A cysteine sits on the surface of a helix at the middle of this site, with leucines to one side and charged and aromatic side chains to the other. The target is a hemerythrin-like metal-binding domain-containing protein from Lachnospiraceae, possibly a single domain of it, and the binder is a 69-residue helical minibinder.

Target sequence: MFDFKFDWCKEMECGVPAIDDQHQILFHIGREMEQLIMHGCQNATTKELLDIVCELREYTSYHFYTEEDLMLKYNYPETDQHKQSHAVFRASIIDIDLPRLGKHPEEMVPQIKDHLQDFLFNHVMVEDQALGRYLVSSMKE

Starting binder sequence: MEPTDEELDAQVRELFEAYGVTSLDPDTLMPILEVLDAATRPPEGESPSVQARRFRAFRDILDEIEAAQ

Structures and outcomes alike are computed, with a prediction model's interface score standing in for an assay. Each design is built on and compared with the parent sequence, meaning the best one so far.

## Design 1: E66Q

Glu66, on binder helix 3, lies against target Lys47 and forms a salt bridge with it. With glutamine there, predicted binding is about the same. Gln66 keeps the contact but lacks the charge, which suggests that this salt bridge adds little. The edit is not kept.

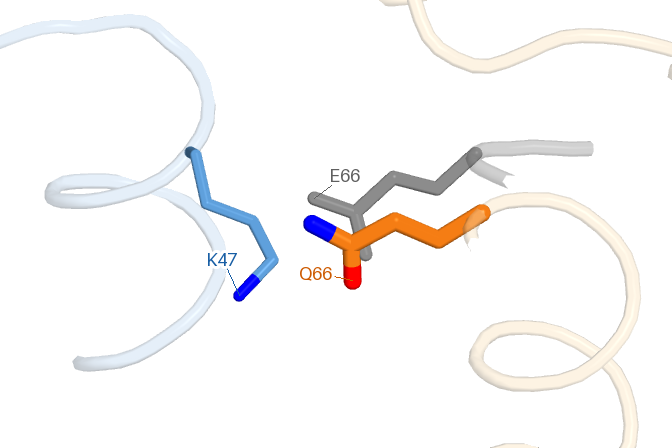
E66Q beside target Lys47, with the old side chain in gray, the new one in orange and the target's residues in blue. Throughout, dashed lines are the polar contacts of just the one model drawn; the text counts only contacts that most of the models share.

## Design 2: M30F

Met30, on binder helix 2, rests on target Pro99. The phenylalanine version is level with the parent sequence by the score. Its ring meets the same proline and finds no further partner, so the extra bulk appears to gain nothing, and Met30 stays.

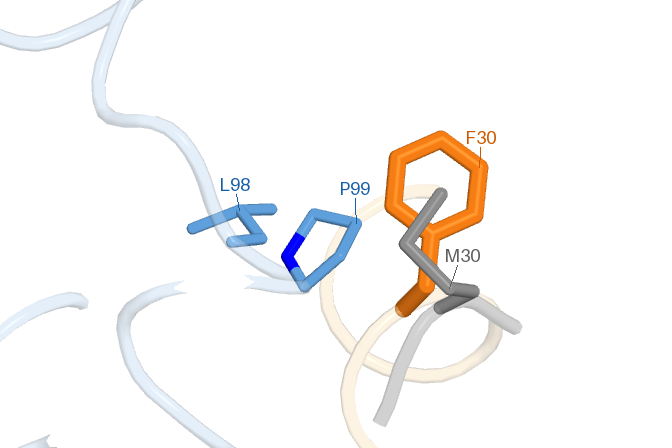
M30F near target Leu98 and Pro99, with the old binder laid onto the new pose.

## Design 3: F55E

Phe55, on binder helix 3, covers target Arg57 and Glu58. Replacing it with glutamate leaves predicted binding roughly unchanged. The variant cannot be placed on the target with confidence, however, so there is no telling whether the new acid pairs with Arg57. The edit is set aside.

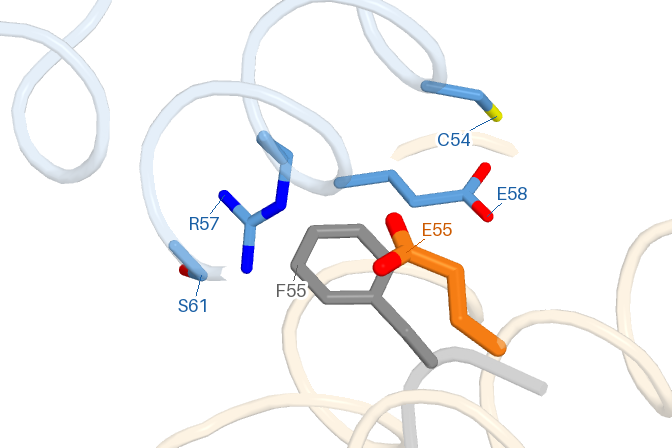
F55E among target Cys54, Arg57, Glu58 and Ser61.

## Design 4: F55L

The same binder phenylalanine over target Arg57 and Glu58 now becomes leucine. By the score, the design is neither superior nor inferior. Leu55 touches only target Glu58, while binder Arg59 gains a salt bridge to target Asp51. An aromatic ring seems dispensable here, but the parent sequence stands.

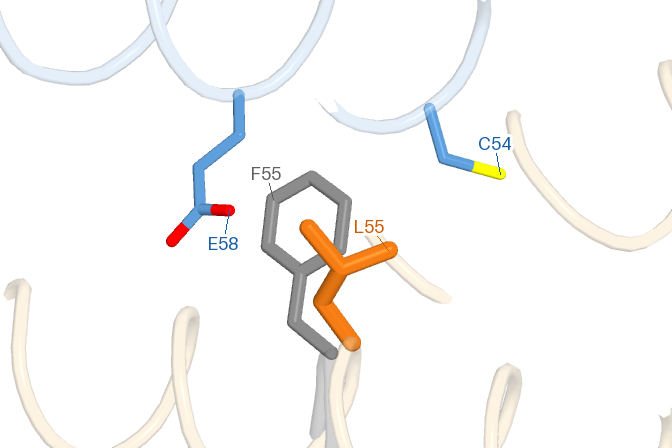
F55L near target Cys54 and Glu58, with the old binder superimposed on the new pose.

## Design 5: P48L/F55L

Two residues on binder helix 3 become leucine: Pro48, which touches target Tyr65, and Phe55, which lies over target Arg57 and Glu58. Predicted binding is far stronger, and both edits enter the parent sequence.

Leu48 reaches target Ser61, Phe64, Tyr65 and Arg90, while Leu55 keeps both of the phenylalanine's partners. Binder Thr40, Ala52 and Arg56 also gain contacts with target Ile94, Ser61 and Glu58, respectively. Leucine probably fills an aromatic-lined patch that the compact proline only borders. Since F55L alone changes little, P48L is the likely driver, although it is not tested alone and the two may cooperate.

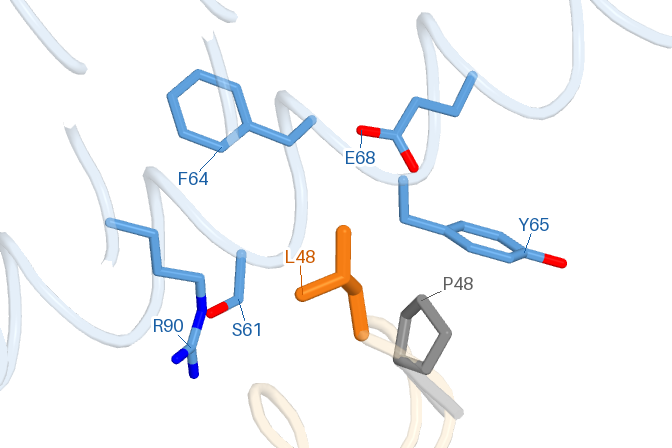
P48L among target Ser61, Phe64, Tyr65, Glu68 and Arg90.

## Design 6: T40S

Thr40, on binder helix 2, hydrogen-bonds to target Arg57 and touches both it and target Ile94. Serine proves superior by the score and is carried forward. It keeps the hydrogen bond and the contact with Arg57 but no longer reaches Ile94, and binder Leu24 leaves target Lys47. Lost contacts do not explain an improvement. An unbranched side chain may simply fit the helix more easily while offering the same hydroxyl.

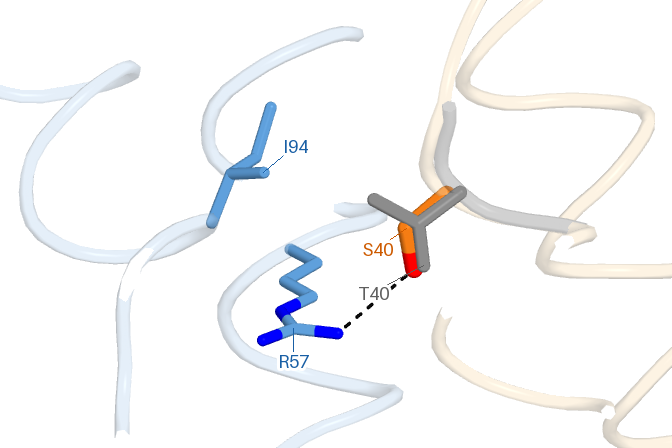
T40S beside target Arg57 and Ile94.

## Design 7: L48H

Histidine replaces binder Leu48, which nestles among target Ser61, Phe64, Tyr65 and Arg90. The result is much weaker predicted binding. His48 still meets the first three but loses Arg90, and its flat, polar ring is probably a poor substitute for a nonpolar side chain against this patch. Leu48 is retained.

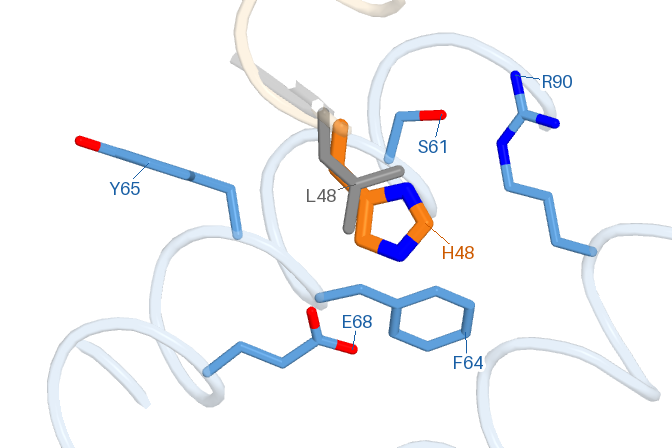
L48H among target Ser61, Phe64, Tyr65, Glu68 and Arg90.

## Design 8: A52K/R56I

On binder helix 3, Ala52 sits against target Ser61 and Tyr62, and Arg56 leans on target Glu58. With lysine and isoleucine in their places, the design is far inferior by the score and is dropped. Its pose is too uncertain for contacts to be read. Lysine may crowd a space suited to alanine, or losing arginine may remove useful positive charge near Glu58, but the effects cannot be separated.

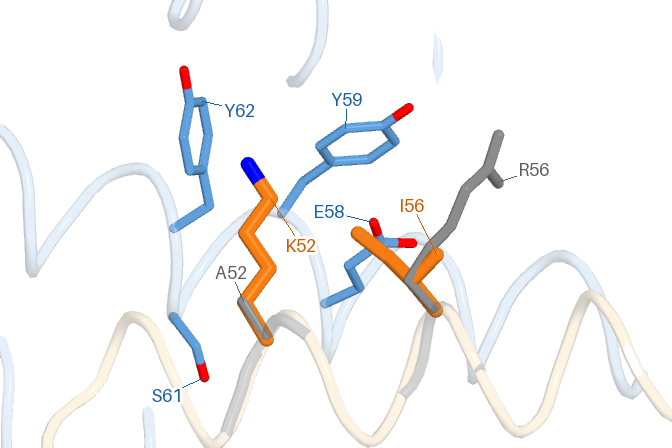
A52K/R56I near target Glu58, Tyr59, Ser61 and Tyr62, with the variant laid onto the parent sequence's pose.

## Design 9: S40T/S49D

Binder Ser40, hydrogen-bonded to target Arg57, returns to threonine, and Ser49, on binder helix 3 against target Tyr65, becomes aspartate. Predicted binding is weaker, so neither edit is kept. Thr40 holds the hydrogen bond and regains target Ile94, Asp49 still touches Tyr65, and binder Leu24 returns to target Lys47. Undoing T40S could account for the decline, which leaves the aspartate's own effect unknown.

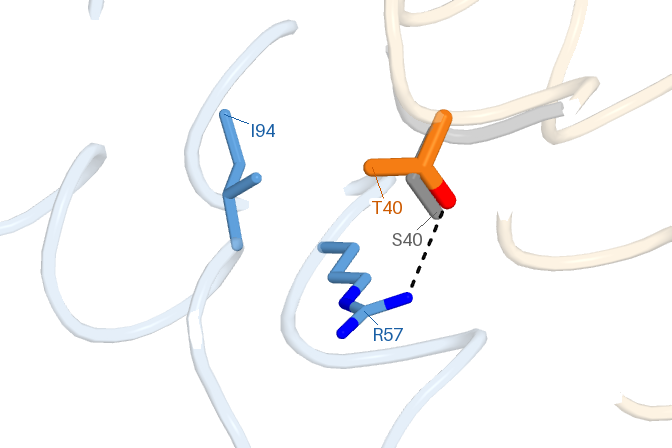
S40T beside target Arg57 and Ile94.

## Design 10: I32G

Ile32, on binder helix 2, presses against target Leu50, and glycine removes its side chain altogether. This design is far superior by the score and becomes the parent sequence.

Gly32 only grazes Leu50, but its neighbours gain contacts. Binder Leu24 meets target Lys47, binder Asp25 makes a backbone hydrogen bond with target Thr46, and binder Leu29 reaches target Leu49. A salt bridge between binder Asp37 and target Arg57 is lost. Glycine usually destabilizes a helix, but here the smaller residue may let helix 2 and the preceding loop settle against the target.

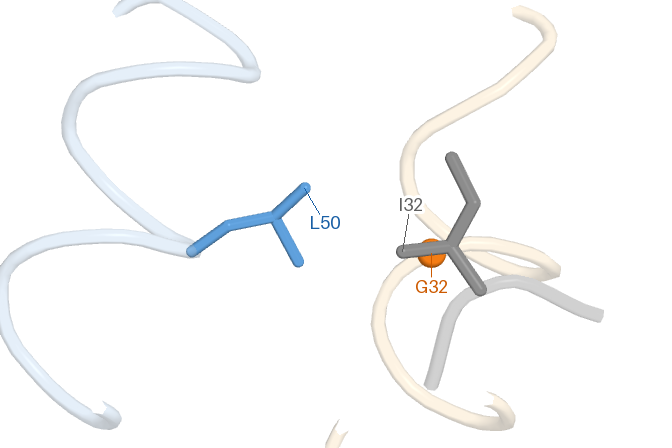
I32G beside target Leu50.

## Design 11: T28Q

Thr28, on binder helix 2, only brushes target Thr46. Glutamine makes no clear difference to predicted binding and is not adopted. It remains just as peripheral, which probably explains the tolerance. Elsewhere, binder Leu24 gains a backbone hydrogen bond to Thr46, while target Asp51 loses touch with binder Leu62 and has the like charge of binder Asp63 nearby.

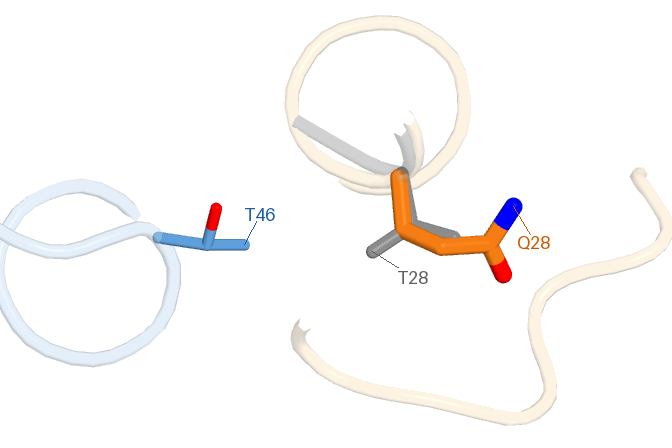
T28Q beside target Thr46.

## Design 12: S40T

Binder Ser40, which touches and hydrogen-bonds to target Arg57, changes to threonine, this time alone and in the Gly32 background. Predicted binding is far weaker, and serine stays.

Thr40 keeps the hydrogen bond but no longer rests against Arg57, and here it does not engage target Ile94. Binder Asp63 also nears target Asp51, but that happens without an overall penalty in design 11. Threonine trails serine with or without the Ile94 contact, so its branched shape is the likelier problem, though the contacts hardly explain the size of the loss.

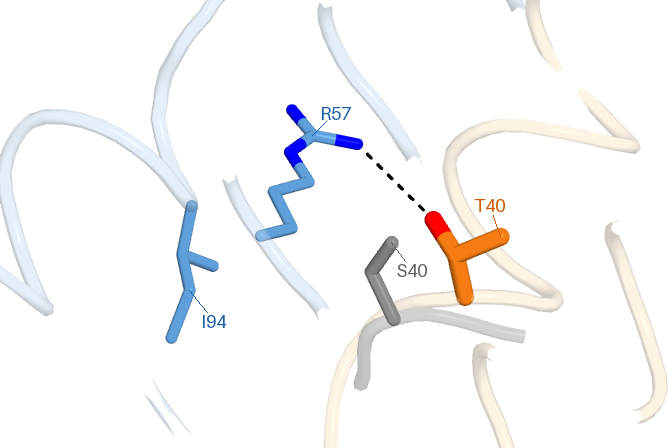
S40T with target Arg57 and Ile94.

## Design 13: L33F

Leu33, on binder helix 2, spans target Leu50 and Leu98. By the score, phenylalanine is on a par with it. The ring adds target Leu49 and Leu101, and binder Asp37 regains its salt bridge to target Arg57. Other contacts go, including binder Met30 with target Gly102 and binder Asp37 with target Leu98. Gains and losses may cancel, and the parent sequence is unchanged.

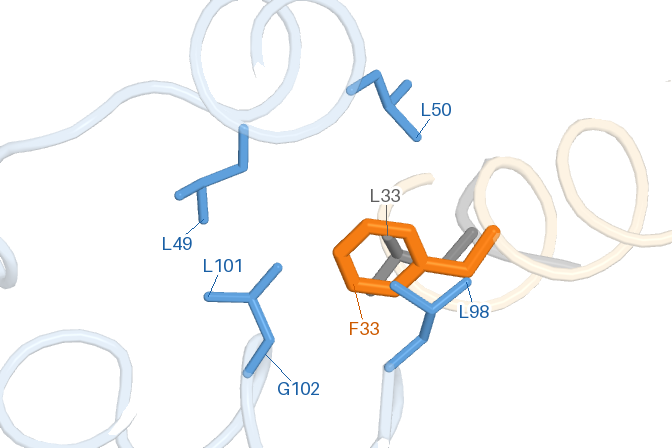
L33F among target Leu49, Leu50, Leu98, Leu101 and Gly102.

## Design 14: A52G/R59W

Binder Ala52 contacts target Glu58, Ser61 and Tyr62. Further along helix 3, binder Arg59 lies over target Cys54 and Glu55 and forms salt bridges with target Asp51, Glu55 and Glu58. Changing them to glycine and tryptophan gives a design that is inferior by the score and is not kept.

Gly52 scarcely reaches Glu58 and Ser61. Trp59 still covers Cys54 and Glu55 and hydrogen-bonds to Asp51, but a neutral ring cannot replace the salt bridges. The lost charge, the lost methyl group or both could be responsible.

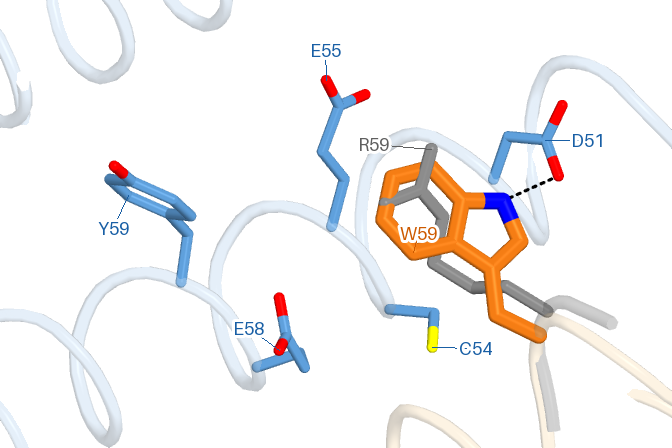
R59W among target Asp51, Cys54, Glu55, Glu58 and Tyr59.

## Design 15: P26S

Pro26, early in binder helix 2, makes only glancing contact with target Thr46. Predicted binding holds steady with serine. The new residue is equally marginal, and binder Leu29 loses its contact with target Leu50. This edge position seems not to need proline's rigidity, though the parent sequence keeps it.

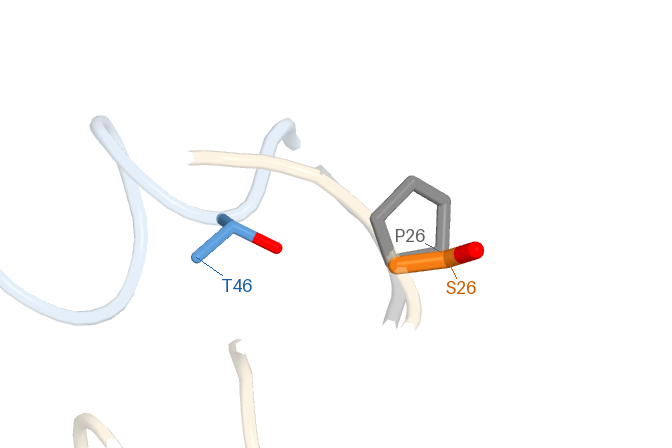
P26S beside target Thr46.

## Design 16: L33T

Binder Leu33, against target Leu50 and Leu98, becomes the smaller, more polar threonine. The two sequences are comparable by the score, so leucine remains. Thr33 touches only Leu98, but binder Leu36 now also reaches that residue and binder Phe58 picks up Leu50, which may compensate.

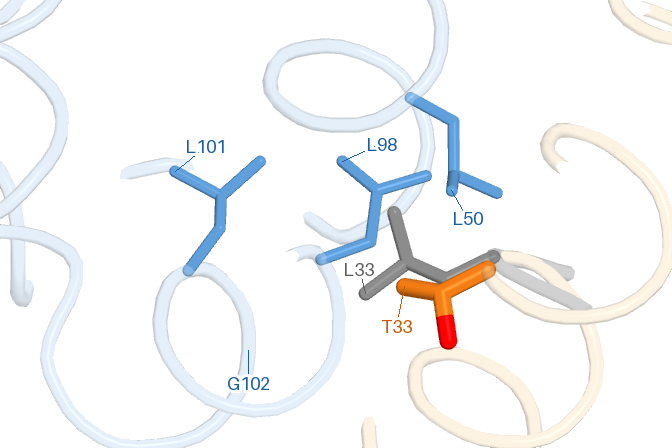
L33T among target Leu50, Leu98, Leu101 and Gly102.

## The best design and what the target favors

The best overall is design 10, which carries I32G/T40S/P48L/F55L. Its predicted binding is far stronger than that of the start, and its interface is modelled with confidence.

Final binder sequence: MEPTDEELDAQVRELFEAYGVTSLDPDTLMPGLEVLDAASRPPEGESLSVQARRLRAFRDILDEIEAAQ

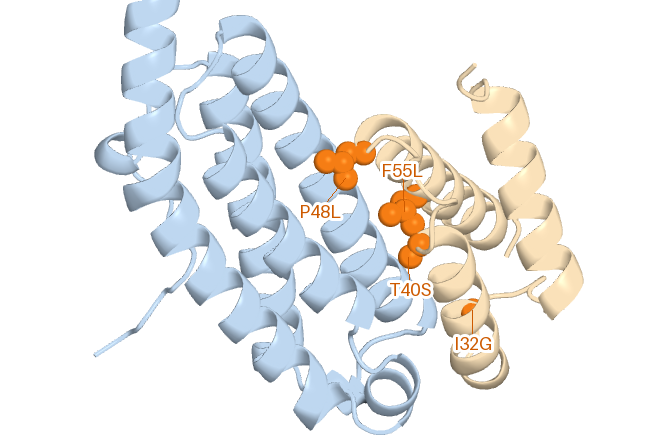
The whole final complex, with the target in pale blue, the binder in pale orange and the side chains that differ from the start as orange spheres.

The predictions most clearly favor three features in the binder. Position 48 does best with a nonpolar leucine against target Phe64, Tyr65 and Arg90. Position 40 prefers a small, unbranched serine hydrogen-bonded to target Arg57. At position 32, facing target Leu50, glycine is favored over isoleucine.

The evidence for the middle of helix 3 is less direct, because it comes from paired edits. It supports keeping binder Ala52 against target Ser61 and Tyr62, and binder Arg56 and Arg59 toward the acidic residues near target Cys54. Leucine serves at binder position 55, while positions 26, 28, 30, 33 and 66 tolerate the substitutions tried without benefiting from them.

The predictions argue against proline or histidine at binder position 48, threonine at 40, and the pairs A52K/R56I and A52G/R59W. They also give no reason to add bulk for its own sake, since larger rings at 30 and 33 gain nothing, whereas smaller residues at 32 and 40 strengthen predicted binding.